# Side-chain swaps in a nanobody against bacterial pantothenate kinase

The nanobody covered a patch of β-strands and adjoining loops on bacterial pantothenate kinase, the enzyme that begins coenzyme A synthesis. This surface was rich in acidic side chains, with hydrophobic and basic ones among them. All structures and binding outcomes here came from prediction, and none was measured in an experiment.

Target sequence, possibly a single domain of the enzyme: MQVYNSETLANKNVLLSKDRRPPDKLEVLEDRIVVYSRDEILEIPINSMRAKALLDRLSYGGELTQEIYI

Starting nanobody (VHH): QVQLQESGGGLVQAGGSLRLSCAASGQTSSIKYVGWFRQAPGKEREFVALINWDDGNTYYADSVQGRFTISRDNAETTVYLQMNSLKPEDTAVYYCAAYGRGGRILIYKPDYWGQGTQVTVSS

Predicted starting complex, target first:
Amino acid sequence: MQVYNSETLANKNVLLSKDRRPPDKLEVLEDRIVVYSRDEILEIPINSMRAKALLDRLSYGGELTQEIYI
Amino acid sequence: QVQLQESGGGLVQAGGSLRLSCAASGQTSSIKYVGWFRQAPGKEREFVALINWDDGNTYYADSVQGRFTISRDNAETTVYLQMNSLKPEDTAVYYCAAYGRGGRILIYKPDYWGQGTQVTVSS
């Protein structure tokens, strides 16, 4: 299980679509990604295209200039 | 249907501790998350803590982080809220809530609510 806090997500330009702010927490589980914010929780199946894109962003070590929206 | 029953509320002095329990019954296999809310007199009901039923992951409001712990009993369908370092500001009716939907879960719109248990923290 891997957990990303809000500061790490902001630094990687990972933002919520609804308010363009980083999530409070993101957890990568075996079967899904769970995204926590103050008013909702999103569950993204691990084998979905959205999860693959998100995992690529989270693992990327280079310069991050473009925002990715959840 | 799911039924939730809180217990463990009471009067406690500031700095003290209290453990609340929430017993879930009925169609409990449909539960995905369980959480705690509280409502102080004259204030809106506010989120306190939430636990993922499947894997035990937790999520807390900033106001209780580090003082409160949500947990579950693996042998029973019971969720606990351990409240430490209690302050008069924690005085409220505490409600258990449950969520049975996946995908997009709205924290302030749980599918089930308990009836509440009063916690009073005296100075």

Residues are numbered sequentially along each chain, not by an antibody scheme. In the starting model, the binder's CDR3 ran alongside a target strand, with backbone hydrogen bonds from G103, I105 and I107 to target E43, I41 and D39, respectively. CDR1 also met target I41 and E43, while CDR2 reached across target D24, K25, E27, L29, Y36 and S37.

Each trial applied one or more swaps to the working design, the best binder predicted up to that point, and was compared with it.

## Trial 1: Y108W

The Y108W swap seemed to hurt predicted binding. In CDR3, Y108 had only brushed target R38, whereas tryptophan hydrogen-bonded to the R38 backbone and lay against target D39. These added contacts did not explain the decline, and the swap was dropped.

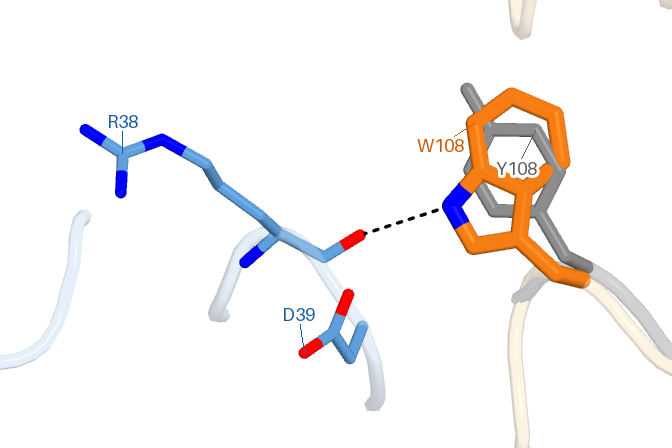
Y108W beside target R38 and D39, with the old side chain in gray, the new one in orange and target residues in blue. Each close-up shows one of several predicted models, with close polar atoms joined by dashes; some don't hold up in repeat predictions, and the text doesn't count them.

## Trial 2: L106Y/Y108W

The verdict on L106Y/Y108W was a large loss of predicted binding. Both CDR3 residues had been peripheral, with L106 grazing target D39 and E40, and Y108 grazing target R38. The variant could not be placed reliably on the target. Y108W alone had been less damaging, which suggested that a bulky ring at 106 added to the harm, at least in this pairing.

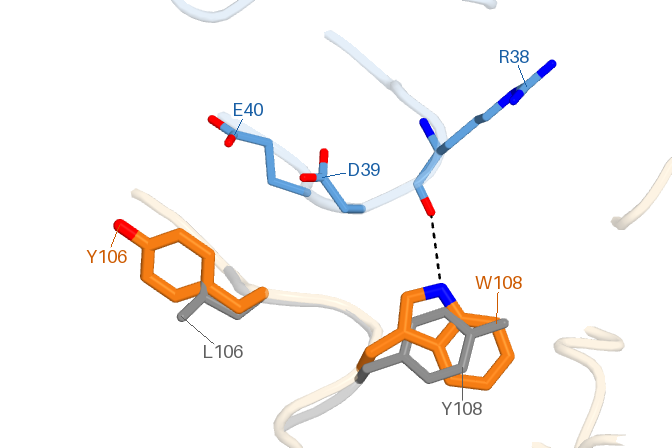
L106Y and Y108W with target R38, D39 and E40.

## Trial 3: D55Y/N57I/I107H

D55Y/N57I/I107H gave a much worse predicted binder. In CDR2, D55 had rested on target L29 and N57 had hydrogen-bonded to target E27. In CDR3, I107 had covered target D39, E40 and I41. Isoleucine at 57 offered no side-chain hydrogen bond, and histidine made 107 more polar, but no dependable pose emerged and the blame could not be divided.

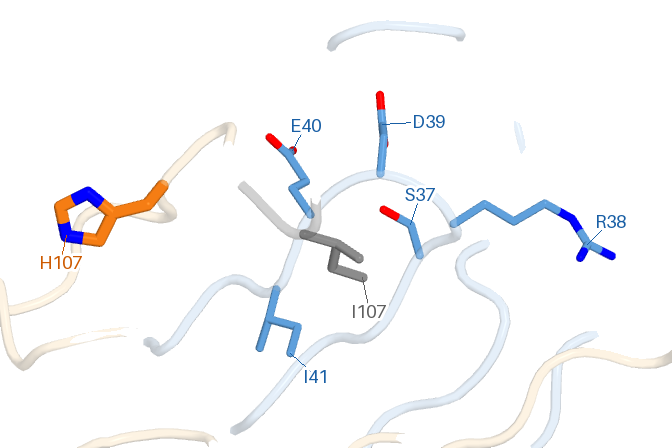
I107H near target S37 through I41, with the variant laid onto the earlier design's pose.

## Trial 4: R104Y

The R104Y swap appeared to hurt modelled binding severely. R104 in CDR3 had formed a salt bridge with target E40 and leaned on target L42, a job suited to arginine's charged tip and long aliphatic stem. With tyrosine, the binder's position became uncertain. Both the missing charge and the rigid ring may have contributed.

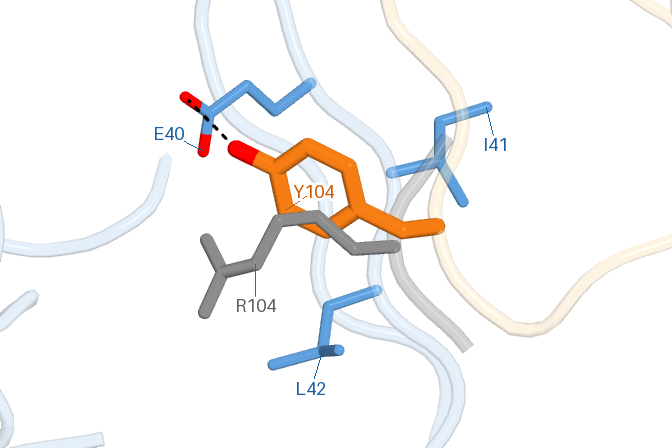
R104Y with target E40, I41 and L42.

## Trial 5: G103Y/R104Y/I107L

For G103Y/R104Y/I107L, the prediction was far weaker binding. The swaps fell along the CDR3 segment that paired with the target strand, where G103 had met target E43, R104 target E40, and I107 target D39 through I41. No trustworthy complex resulted. Since R104Y alone had done the same, the trial revealed little about the other swaps.

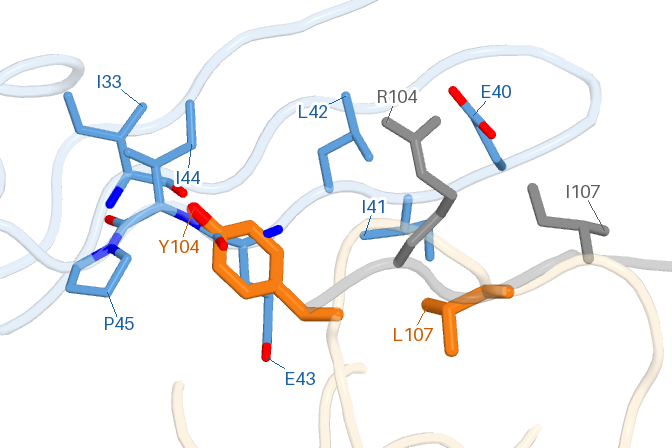
I107L and R104Y with target I33 and E40 through P45, the variant laid onto the earlier design's pose.

## Trial 6: I105K

I105K made a far poorer predicted binder. I105, in the middle of the paired CDR3 segment, had met target I41 through both backbone and side chain. The lysine variant had no well-defined pose, despite the acidic surroundings. This spot probably needed a hydrophobic partner for I41, and isoleucine's preference for strand geometry may also have counted.

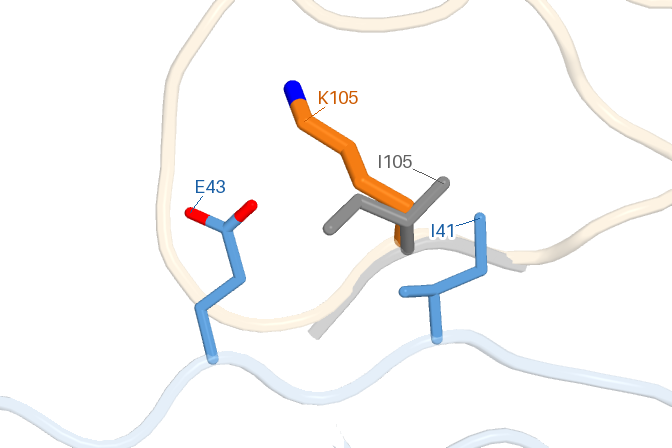
I105K with target I41 and E43.

## Trial 7: G100L

The G100L swap seemed to help predicted binding. Neither glycine nor leucine at this CDR3 position kept steady contact with the target. Elsewhere, the backbone of binder G103 gained a further hydrogen bond to target E43, while binder K32 lost its salt bridge to that residue. The benefit was presumably indirect, perhaps from restraining the loop by replacing a flexible glycine. G100L entered the working design.

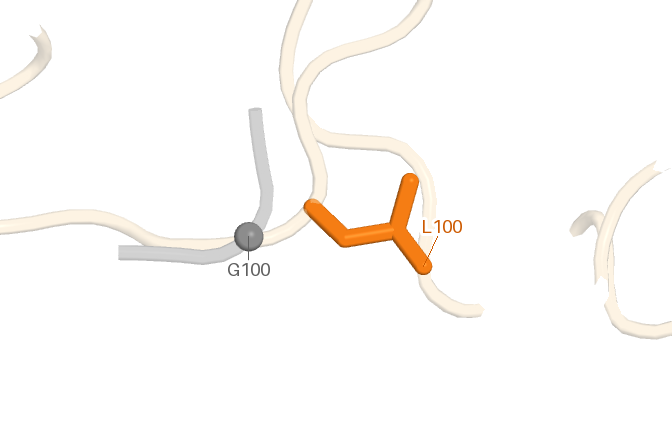
G100L, with no target residue close enough to be drawn.

## Trial 8: D55Q/N57Q/G102H

The verdict on D55Q/N57Q/G102H was an improvement in modelled binding. In CDR2, Q55 kept aspartate's light touch on target L29 and also brushed target R32. Q57 still lay against target E27 and now reached target M1. In CDR3, H102 only skimmed target E43, as glycine had. Longer side chains and less negative charge near an acidic surface may have helped, though no swap was tested alone. All three were carried forward.

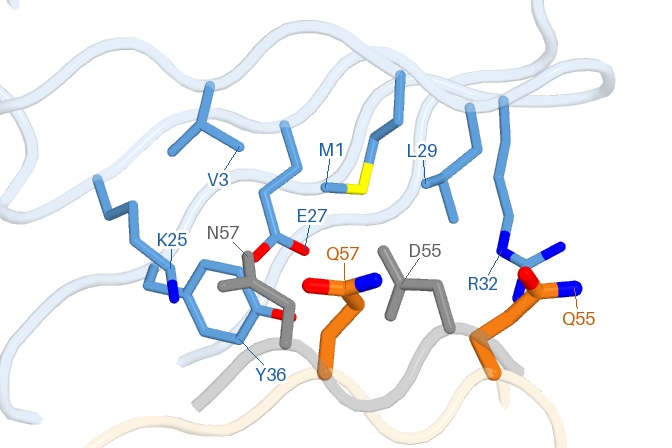
N57Q and D55Q with target M1, V3, K25, E27, L29, R32 and Y36.

## Trial 9: L50V/Q57R

L50V/Q57R produced a better predicted binder. In CDR2, the smaller V50 largely withdrew from target I41, which leucine had pressed against. R57 retained the contacts with target M1 and E27 and extended to target L29. Arginine's reach and positive charge plausibly suited this patch, although no salt bridge was seen and its effect could not be separated from that of L50V. Both swaps joined the working design.

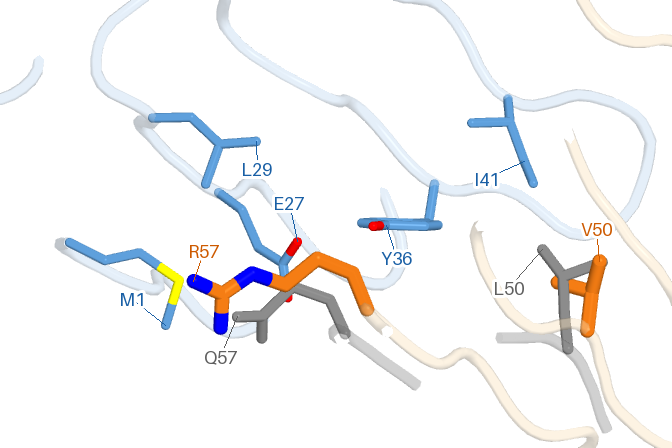
Q57R and L50V with target M1, E27, L29, Y36 and I41.

## Trial 10: Y59F/G103S/L106H

The Y59F/G103S/L106H combination appeared to weaken predicted binding. In CDR2, F59 still sat against target D24, Y36 and S37, but lacked the hydroxyl that had hydrogen-bonded to D24 and the S37 backbone. S103 kept its backbone pairing with target E43 but lost the additional hydrogen bond. H106 gained a hydrogen bond to target E40, and binder K32 recovered its salt bridge to E43 while coming close to the like-charged target R32. The losses apparently outweighed the gains, and none of the swaps was kept.

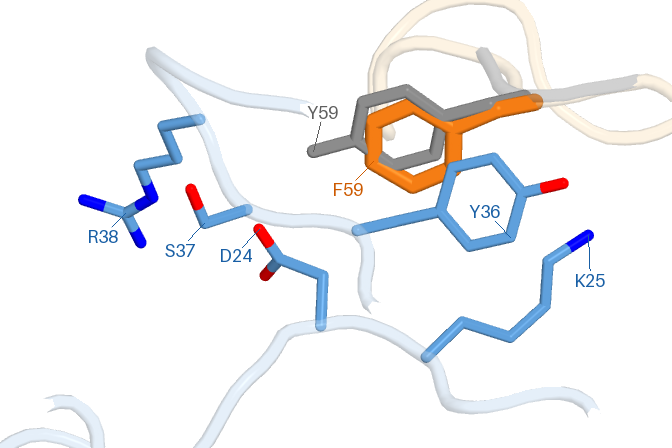
Y59F with target D24, K25, Y36, S37 and R38.

## Trial 11: Q55W/Y59L/I107Y

For Q55W/Y59L/I107Y, modelled binding fell steeply. In the working design, Q55 had come to hydrogen-bond with target R32, Y59 had bonded to target D24 and S37, and I107 had covered target D39 through I41. The swaps removed the amide at 55 and the ring and hydroxyl at 59, and enlarged 107. No reliable pose remained to show which mattered most.

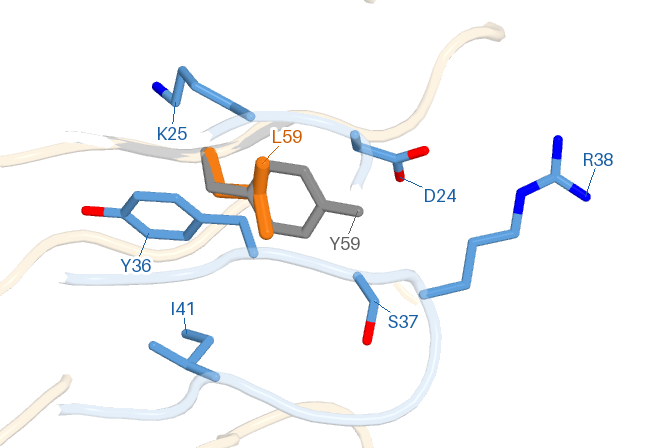
Y59L with target D24, K25, Y36, S37, R38 and I41, the variant laid onto the earlier design's pose.

## Trial 12: I107R

I107R yielded a much worse predicted binder. Isoleucine had nestled against target D39, E40 and I41 while its backbone bonded to D39. Arginine might have been expected to suit the acidic neighbors, yet the binder no longer had a convincing placement. As at 105, compact hydrophobic packing seemed to matter more than complementary charge.

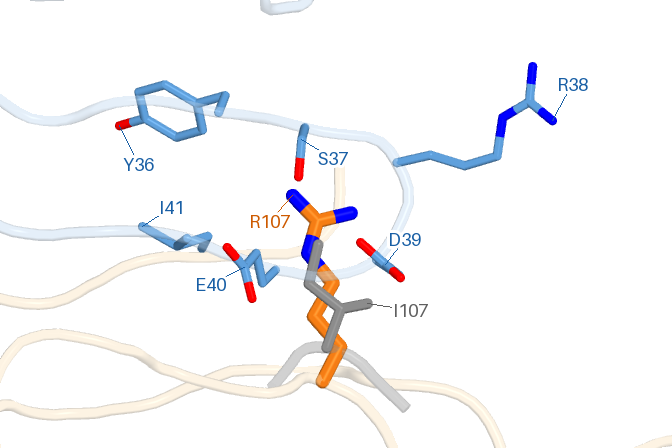
I107R with target Y36 through I41.

## Trial 13: G103N

The G103N swap seemed to hurt predicted binding. Like serine before it, asparagine preserved the backbone pairing with target E43 but lost glycine's additional hydrogen bond. Binder I105 also stopped touching E43, and the return of the binder K32 salt bridge did not compensate. A side chain at 103 probably disturbed the loop's close fit around E43.

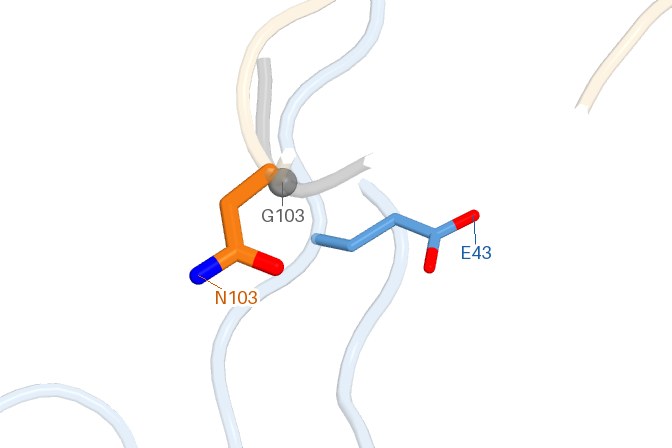
G103N beside target E43.

## Trial 14: Q55D/I107Y

The verdict on Q55D/I107Y was a large drop in predicted binding. D55 turned the hydrogen bond with target R32 into a salt bridge. Y107 hydrogen-bonded to target E40 and touched target L42, but lost the backbone bond to target D39 and the contact with target I41. The whole binder shifted, and its T58 and Y59 lost hydrogen bonds to target K25 and D24, respectively. Tyrosine may have been too large for the original fit, though the swaps were not separated.

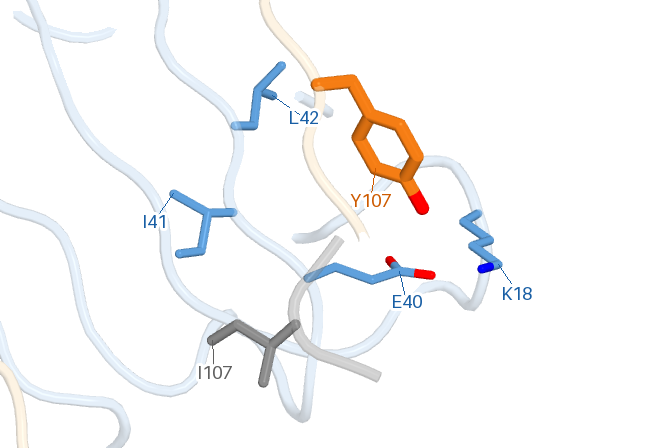
I107Y with target K18, E40, I41 and L42, the old binder laid onto the new pose.

## Trial 15: Y59D/Y108W

Y59D/Y108W made a far weaker binder in the prediction. D59 formed a salt bridge with target K25 and still touched target Y36, but gave up tyrosine's hydrogen bonds and packing at target D24 and S37. W108 only grazed target R38 and D39. The new charge pair seemed a poor substitute for the tyrosine, although Y108W had been unfavorable alone and may have shared the blame.

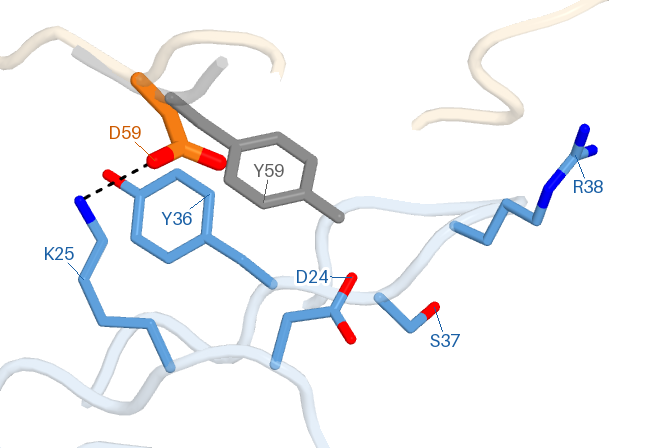
Y59D with target D24, K25, Y36, S37 and R38.

## Trial 16: R104L

The R104L swap appeared to reduce modelled binding. Leucine kept the contact with target L42 but could not form the salt bridge with target E40. Contacts also rearranged in CDR2, where N52 gained a hydrogen bond to target E43 while T58 and Y59 lost theirs to target K25 and D24. The decline was milder than tyrosine's in trial 4, on an earlier design. Together, the results suggested that charge mattered here and that an aliphatic side chain preserved part of arginine's role.

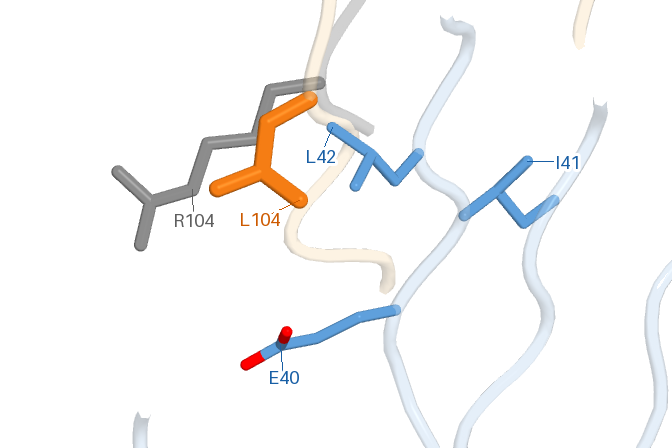
R104L with target E40, I41 and L42.

## Trial 17: V50L/Q55Y/G103V

For V50L/Q55Y/G103V, the prediction was much poorer binding, with no dependable pose. The swaps restored leucine near target I41, removed the amide bonded to target R32, and put a branched side chain beside target E43. Crowding at 103 would fit the earlier results there, but the other swaps could also have contributed.

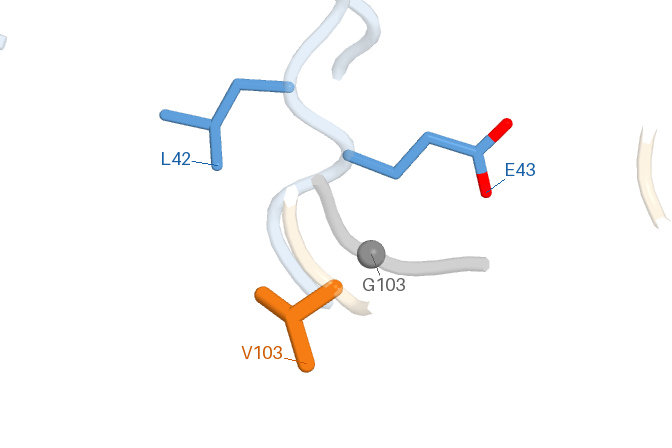
G103V with target L42 and E43.

## The final design

The best design was the one reached in trial 9, carrying L50V/D55Q/N57R/G100L/G102H relative to the start. Its predicted binding was far better than the starting nanobody's, and its interface was modelled with confidence.

Final sequence: QVQLQESGGGLVQAGGSLRLSCAASGQTSSIKYVGWFRQAPGKEREFVAVINWDQGRTYYADSVQGRFTISRDNAETTVYLQMNSLKPEDTAVYYCAAYLRHGRILIYKPDYWGQGTQVTVSS

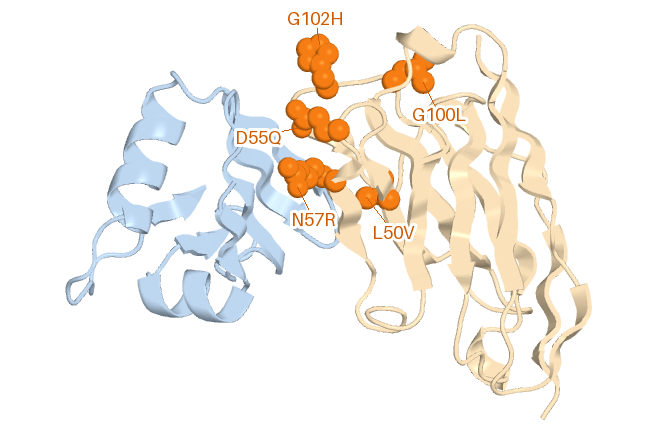
The whole final complex, with the target in pale blue, the binder in pale orange and side chains that differ from the start as orange spheres.

## What this target wanted from a binder

Above all, the predictions favored a CDR3 that paired backbone to backbone with target D39, I41 and E43. They preferred glycine at binder 103, arginine at 104 to bridge to target E40 and lean on L42, and compact hydrophobic isoleucines at 105 and 107.

In CDR2, they favored tyrosine at 59, its ring against target Y36 and its hydroxyl bonding to target D24 and S37. Glutamine at 55, facing target R32, and arginine at 57, spanning target M1, E27 and L29, were also favored, though they arrived only in combinations, as did V50 and H102. Leucine at 100 improved predicted binding without steady target contact. Binder Y33 on target I41 and E43, T58 on target K25, and framework D62 on target R38 completed the interface but were never varied.

The predictions argued against long basic side chains at 105 or 107, an uncharged residue at 104, a side chain at 103, loss of the tyrosine at 59, and tryptophan at 108. New hydrogen bonds and salt bridges did not rescue variants that gave up the existing strand pairing or the hydrogen bonds of Y59.